User: What surface of the N-terminal acetyltransferase NatA does this 75-residue minibinder cover?

Target: MNIRNARPDDLINMQHCNLLCLPENYQMKYYFYHGLSWPQLSYIAEDEDRKIVGYVLAKMEEDPDDVPHGHITSLAVKRSHRRLGLAQKLMDQAMIENFSAKYVSLHVRKSNRAALHLYSNTLNFLVSEVEPKYYADGEDAYAMKRDLSQMANDPAGPPGNLGEEC

Starting binder: LDAEEIISNLESVFEIVLREFPDPERQKQFLERFKSLKDPLLKQLSPKDRKEFEKRHDEFVDKAEERIEANERAQ

The two are predicted to dock like this:
């Protein structure tokens, strides 16, 4: 099992991994947009056969009216490879590359208890806001943030079974 | 894997990049990474789609270079 920075030629296979993991699917253009604009911010997990089994897709939010910060757009781990701490490892790598940013943000479905547990309890994200009807089906999102100035190397045990659904 | 779908998505992303990142140097960096996709994507395409993909990719790159150069001159 290997975690590495995503290369441009991984981007289609990252979309394929998402299609196998999650009901909501990102269009191919979002993988190209992130991976070609911020190539340093995306990571993959691959098995011994070099098949992508998980990924994290991230960007910088560079609004001139706000503090520049990182944003985690998508996190996925195939069901067959869950309970191995891959989601935590992928997120840790992406957050290392955002070290110069003051915080990193993400959105998660209010109903996604496994992801909420990962972000809140293992990765120290805090809910900052509820965004009504954020998802296409009308579900609300929790907007969550983590302050990067306190990136502690927490030796906490591996997260529980997360069922990686972003 | 559909060559038309790949090219259409890459073209759409480039339009977003030109709008969101007015700095010509950042646009040039994006285009260089876009160009680096040519050979890897050709390997993933069926033989029947490779010729069309290569033609469309190279035409888009030529037009994109002209647009970035024009934006740079306007700076």
């Amino acid at each position: 099992m290997n975690i590495r920075n995503a290369r441009p030629d991984d981007l289609i296979n990252m979309q394929h991994c998402n299609l196998l993991c999650l009901p909501e699917n990102y269009q191919m253009k979002y993988y190209f947009y992130h991976g070609l604009s911020w190539p340093q911010l995306s990571y993959i997990a691959e098995d011994e056969d070099r098949k992508i089994v998980g990924y994290v897709l991230a960007k910088m939010e560079e609004d001139p009216d706000d503090v520049p910060h990182g944003h985690i757009t998508s996190l996925a781990v195939k069901r067959s490879h869950r309970r191995l701490g891959l989601a935590q490892k992928l997120m840790d790598q992406a957050m290392i590359e955002n070290f110069s940013a003051k915080y990193v943000s993400l959105h998660v479905r209010k109903s996604n208890r496994a992801a909420l547990h990962l972000y809140s309890n293992t990765l120290n994200f805090l809910v900052s806001e509820v965004e009504p009807k954020y998802y296409a089906d009308g579900e609300d999102a929790y907007a969550m943030k983590r302050d990067l100035s306190q990136m502690a190397n927490d030796p906490a045990g591996p997260p529980g079974n997360l069922g990686e659904e972003c | 894997l559909d060559a038309e779908e790949i090219i259409s998505n890459l073209e759409s992303v480039f339009e977003i990049v030109l709008r969101e990142f007015p700095d010509p140097e950042r646009q040039k960096q994006f285009l260089e990474r876009f160009k680096s996709l040519k050979d890897p994507l050709l390997k993933q395409l069926s033989p029947k789609d490779r010729k069309e993909f290569e033609k469309r990719h190279d035409e888009f790159v030529d037009k994109a270079e002209e647009r970035i150069e024009a934006n740079e001159r306007a700076q």

Expert: It covers a largely helical patch. Binder helix 1 lies along the target's Met28, Lys29, Phe32 and Tyr33, while helix 2 reaches the target's Pro8, Leu36 and Pro39. Every structure and binding outcome here is computed, with nothing measured.

User: I only have budget for variants that improve binding. Does N9D+F34M qualify?

Expert: It qualifies; predicted binding goes up, making this the current lead. On helix 1, Asp9 keeps Asn9's packing against target Lys29 and Phe32 but loses the Met28 contact and a backbone hydrogen bond. On helix 2, Met34 settles against target Leu36, which Phe34 only grazes. A negative charge near lysine could help, as could the flexible methionine.

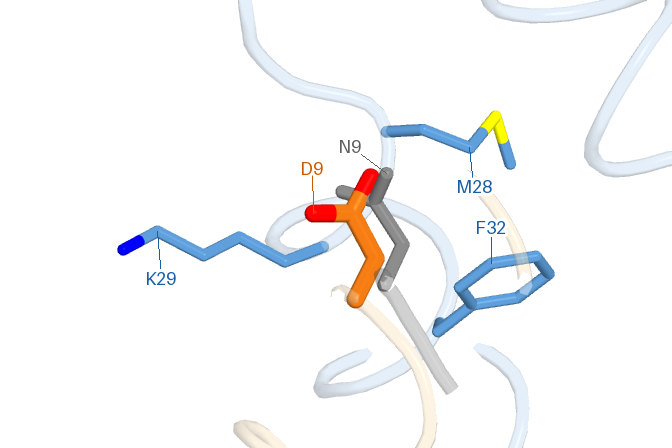
N9D beside target Met28, Lys29 and Phe32, with the old side chain gray, the new one orange and target residues blue. Dashes in these pictures mark polar contacts in a single prediction; a bond that most other predictions lack is treated as absent in the text.

User: Is D9L+I16V+F30I+L37F expected to increase affinity?

Expert: No; a decrease is expected. Leu9 adds target Met28, Val16 stays on Tyr33, and on helix 2, Ile30 adds Ser37 and Phe37 adds Leu11. However, binder Glu20 loses its hydrogen bond to target Tyr33, and binder Arg26 its salt bridge to Glu62. The extra packing may not repay those polar losses.

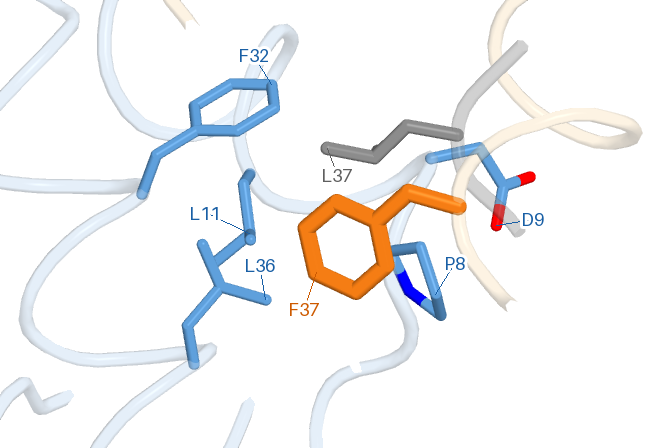
L37F with target Pro8, Leu11, Phe32 and Leu36.

User: How does D9K+E20F affect the favourability of binding?

Expert: It drops steeply in the prediction, and no reliable bound structure emerges. The substitutions put a positive charge near target Lys29 and remove Glu20's hydrogen bond to target Tyr33. Charge repulsion is plausible, but the two effects cannot be separated.

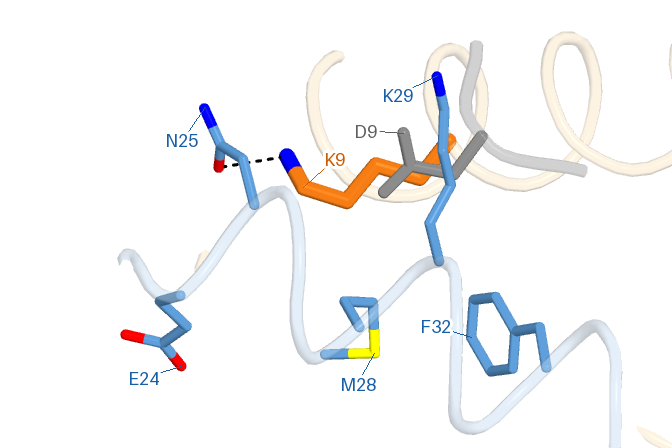
D9K near target Met28, Lys29 and Phe32.

User: Does V13A+I16M+F21I+R56L earn a place in my budget?

Expert: It does; predicted binding rises, and it becomes the current lead. On helix 1, the smaller Ala13 still touches target Lys29, Phe32 and Tyr33, while Met16 reaches Tyr30 as well as Tyr33. In the loop, Ile21 keeps target Trp38 but drops Ser37. Leu56 on helix 3, like the arginine it replaces, makes no lasting contact.

Binder Ser12 and Val17 gain packing, Asp9 trades target Lys29 for Met28, and Glu20 loses its hydrogen bond. Perhaps alanine lets the helix sit closer while methionine spans the tyrosines, though neither is tried alone.

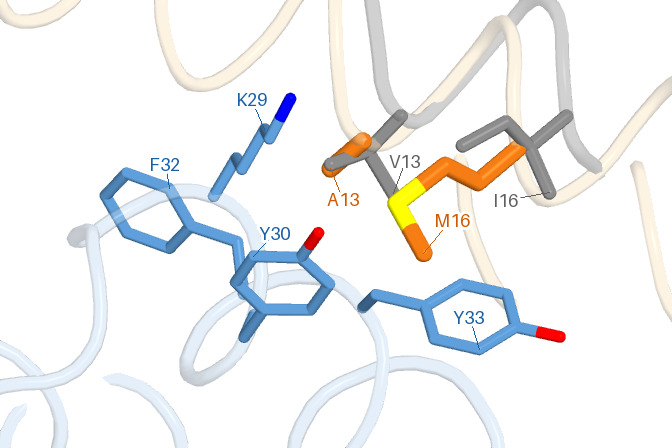
V13A and I16M against target Lys29, Tyr30, Phe32 and Tyr33.

User: Should I expect higher affinity from L1M+I6L+D9E+R26M?

Expert: No; essentially no change is expected. N-terminal Met1 brushes target Met28 instead of Ile12, Leu6 packs more fully on Phe32, and the longer Glu9 hydrogen-bonds to Lys29's backbone. On helix 2, Met26 trades the salt bridge with target Glu62 for packing on Trp38. Gains and losses may cancel.

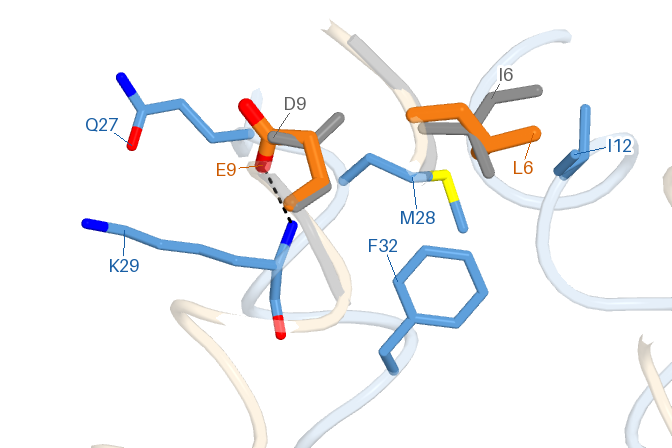
D9E and I6L near target Ile12, Met28, Lys29 and Phe32.

User: What does D9Q+L10V do to the favourability of binding?

Expert: It is about the same in the model. Gln9's amide hydrogen-bonds to the backbone of target Met28 and Lys29, and Val10 keeps leucine's contact with Phe32. Position 9 apparently need not be charged, yet the added bonds bring no net gain.

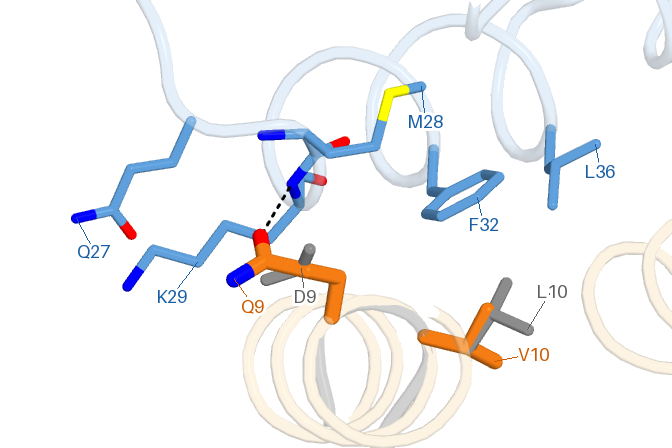
D9Q and L10V beside target Met28, Lys29 and Phe32.

User: Is S12R+R33F worth paying for?

Expert: It isn't; predicted binding falls sharply, leaving no trustworthy placement. In the current lead, Ser12 touches target Lys29, while Arg33 on helix 2 hydrogen-bonds to target Leu36's backbone and packs against Leu36 and Pro39. Arginine at 12 could repel the lysine, and phenylalanine's side chain cannot make that bond. Either might be responsible.

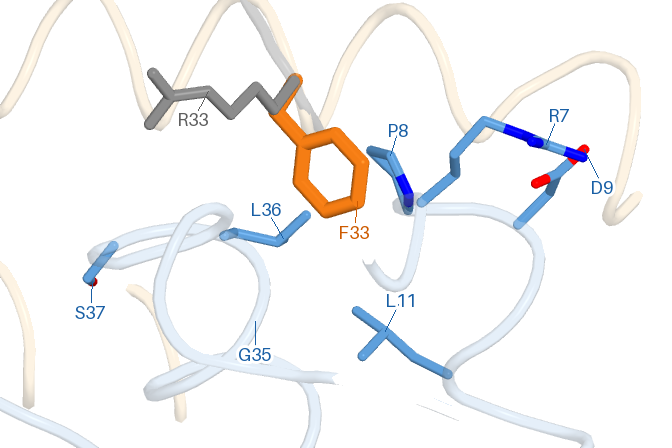
R33F laid onto the earlier design's pose, near target Pro8, Gly35, Leu36 and Ser37.

User: Is an affinity gain expected from I6F+V17I+I21V+R26K?

Expert: No; a decrease is expected. Phe6 rests on target Ile12, whereas Ile6 skims Phe32. Ile17, Val21 and Lys26 keep their respective target partners, Tyr33, Trp38 and Glu62, although binder Glu20 slips off Tyr33. These modest shifts do not clearly explain the decline.

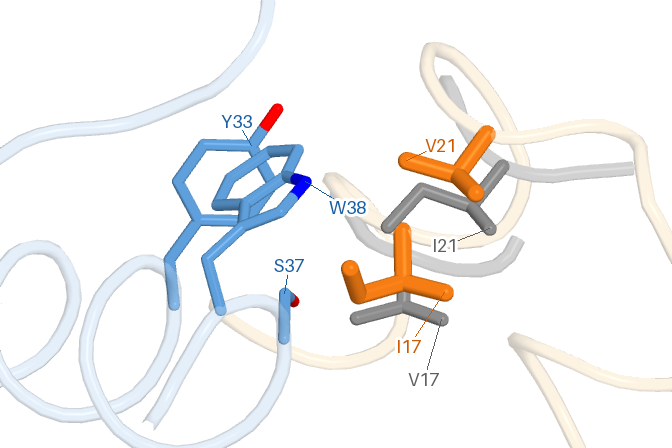
V17I and I21V with target Tyr33, Ser37 and Trp38.

User: How does the favourability of binding respond to P22S+K63E?

Expert: It is predicted to hold steady. Position 22 is in a loop and 63 on helix 3, and neither consistently touches the target before or after. Binder Arg26 gains packing on target Trp38, without evident benefit.

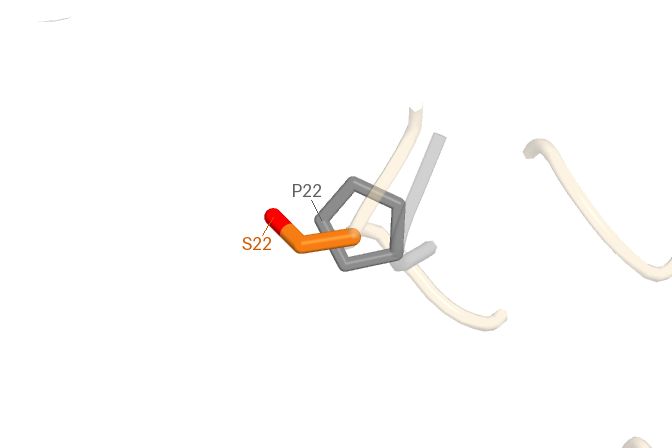
P22S, with no target residue close enough to be drawn.

User: Does D9Q+A13S+E20R+M34R make the budget?

Expert: It doesn't; predicted binding drops drastically, with no dependable complex to inspect. Gln9 is tolerated alongside Val10, so suspicion falls on the others. Ser13 puts a hydroxyl where alanine meets target Phe32 and Tyr33, Arg20 reverses a charge beside Tyr33, and Arg34 adds one near Leu36. Any could upset this largely nonpolar surface.

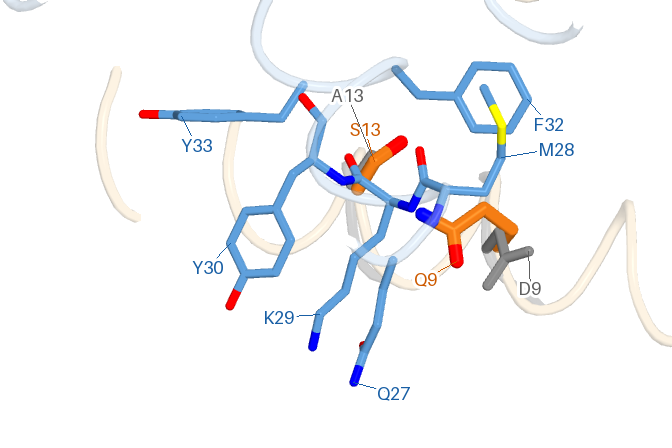
A13S and D9Q laid onto the earlier design's pose, near target Met28, Lys29, Phe32 and Tyr33.

User: Would L10V+K55R be expected to raise affinity?

Expert: No; no change is expected. Val10 again covers target Phe32, and position 55 on helix 3 has no stable contact as lysine or arginine. A smaller hydrophobic side chain seems sufficient at 10.

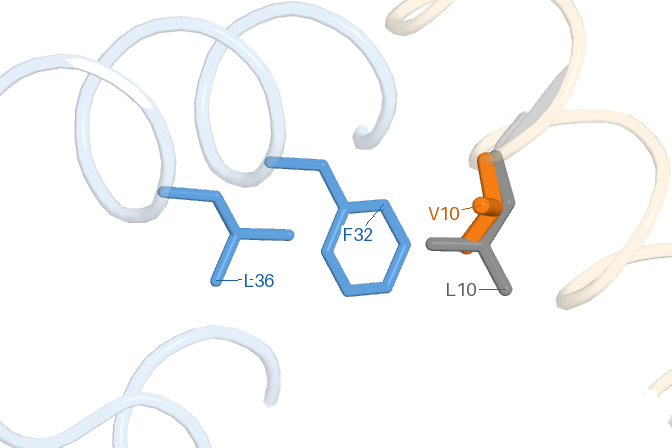
L10V beside target Phe32 and Leu36.

User: And how is the favourability of binding affected by S12E+K55R?

Expert: It is computed to stay level. Glu12 keeps serine's contact with target Lys29 and adds a salt bridge, while Arg55 remains uninvolved. Pairing charges means partly stripping them of water, which may offset the attraction.

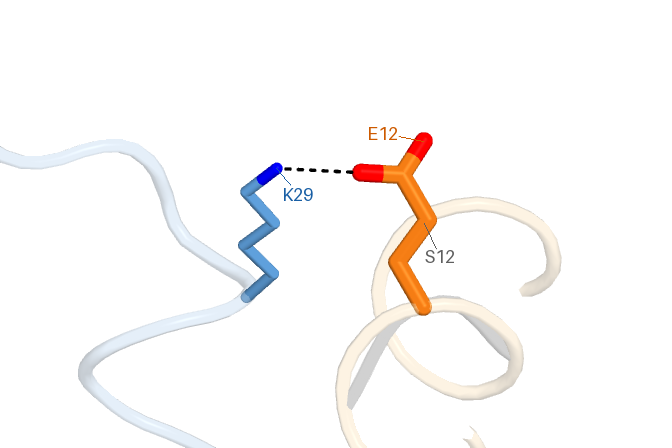
S12E next to target Lys29.

User: Does D9E+L10V+S12E+L37M qualify for my budget?

Expert: It doesn't; predicted binding is flat. Glu9 bonds to target Lys29's backbone and Glu12 pairs with its charge. Val10 stays on target Phe32, while Met37 retains Pro8 and Phe32 but loses Leu36. Even two polar links to that lysine yield no overall advantage here.

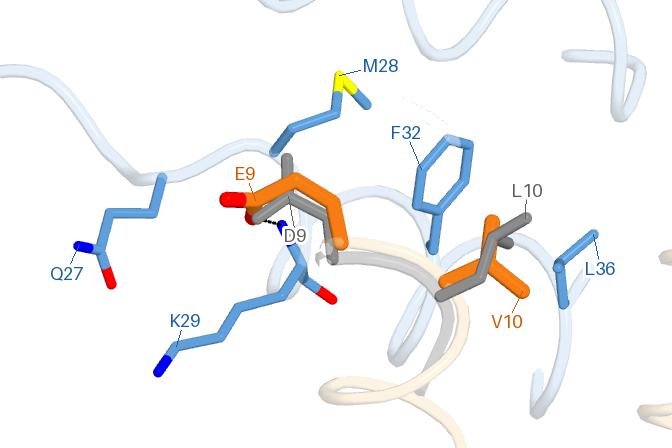
D9E and L10V near target Met28, Lys29 and Phe32.

User: Is D9Q+R26M+S36G+L37M expected to bind more tightly?

Expert: No; similar affinity is expected. Gln9 forms its backbone hydrogen bonds, and Met26 again exchanges target Glu62 for Trp38, suggesting that the salt bridge is replaceable. On helix 2, Gly36 gives up serine's faint touch on target Pro8, while Met37 preserves leucine's contacts with Pro8, Phe32 and Leu36.

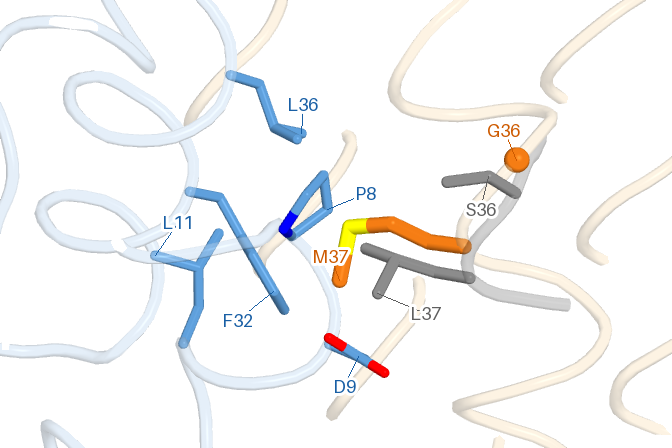
L37M and S36G near target Pro8, Phe32 and Leu36.

User: What happens to the favourability of binding with L10F+M16I?

Expert: It is largely unaffected in the prediction. Phe10 still meets target Phe32, and Ile16 keeps Tyr30 and Tyr33 while adding Lys29. Target Tyr33 gains binder Ile21 and loses Glu20. Restoring isoleucine at little apparent cost suggests that methionine is not essential at 16.

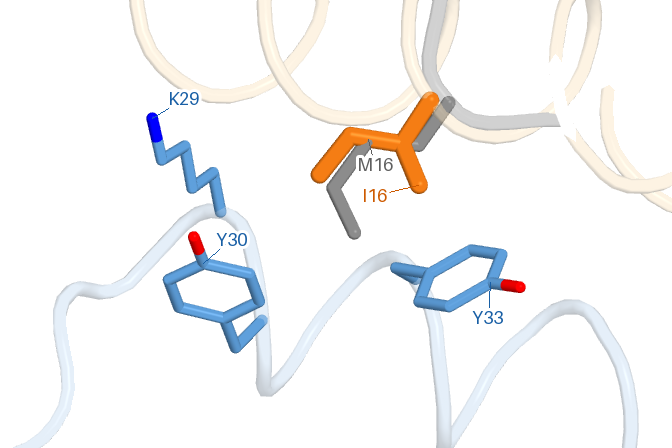
M16I against target Lys29, Tyr30 and Tyr33.

User: Should my budget stretch to S12Q+I21L?

Expert: No; predicted binding is flat. Gln12 adds a hydrogen bond to target Lys29, and Leu21 packs on Trp38 as isoleucine does. The new bond may merely replace one with water, and the loop seems to accept either hydrophobic shape.

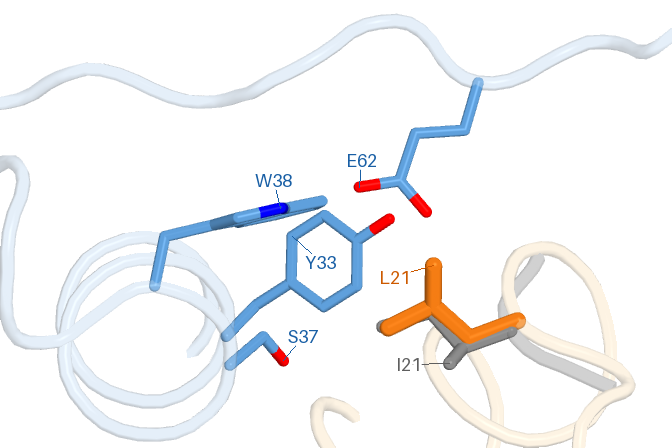
I21L near target Tyr33, Ser37 and Trp38.

User: Is M16Y+L37F+P40F+L41F expected to increase affinity?

Expert: No; a large decrease is expected. Tyr16 adds packing on target Lys29 and a hydrogen bond to Tyr30, but Phe37 loses target Phe32 and Leu36, keeping only Pro8. Further along helix 2, Phe40 stays on the target's Asp9, and Phe41 meets Phe32 where leucine skims Ile12. The bulky rings may keep that helix from seating well.

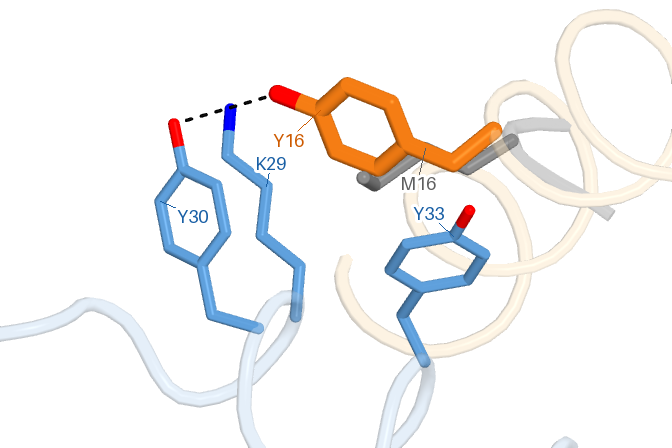
M16Y beside target Lys29, Tyr30 and Tyr33.

User: Which design comes out best overall?

Expert: The one carrying N9D+F34M and V13A+I16M+F21I+R56L, which is predicted to bind far better than the start, with a confidently modelled interface.

Final binder: LDAEEIISDLESAFEMVLREIPDPERQKQFLERMKSLKDPLLKQLSPKDRKEFEKLHDEFVDKAEERIEANERAQ

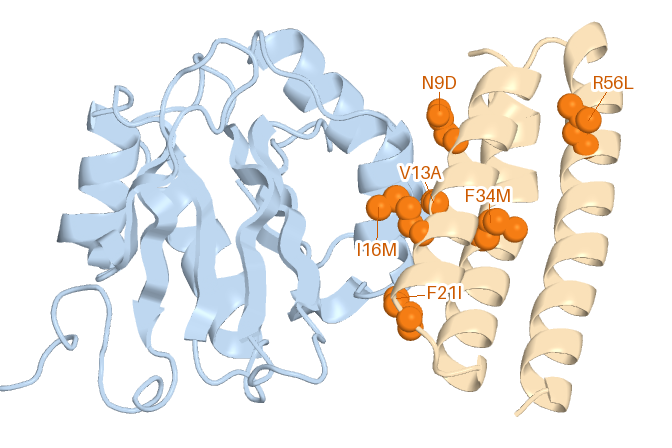
The final complex, with the target pale blue, the binder pale orange and side chains that differ from the start as orange spheres.

User: So what does this target want from a binder?

Expert: The predictions favor compact, mostly nonpolar packing around target Phe32, Tyr33 and Leu36. On binder helix 1, that means alanine at 13, valine at 17, methionine or isoleucine at 16, and a hydrophobic residue of flexible size at 10. Near target Lys29, Asp, Glu or Gln suits position 9, and Ser, Glu or Gln suits 12, though extra polar bonds there bring no predicted gain. Isoleucine or leucine at 21 covers target Trp38.

On helix 2, they favor keeping Phe30 against target Leu36, Arg33 for its backbone hydrogen bond, and leucine or methionine at 37. Position 26 takes arginine or methionine.

Avoid positive charges at 9 and 12, phenylalanine at 37, and replacing Glu20 or Arg33. Each appears only in variants with weaker predicted binding, but always alongside other substitutions, so the individual blame remains uncertain.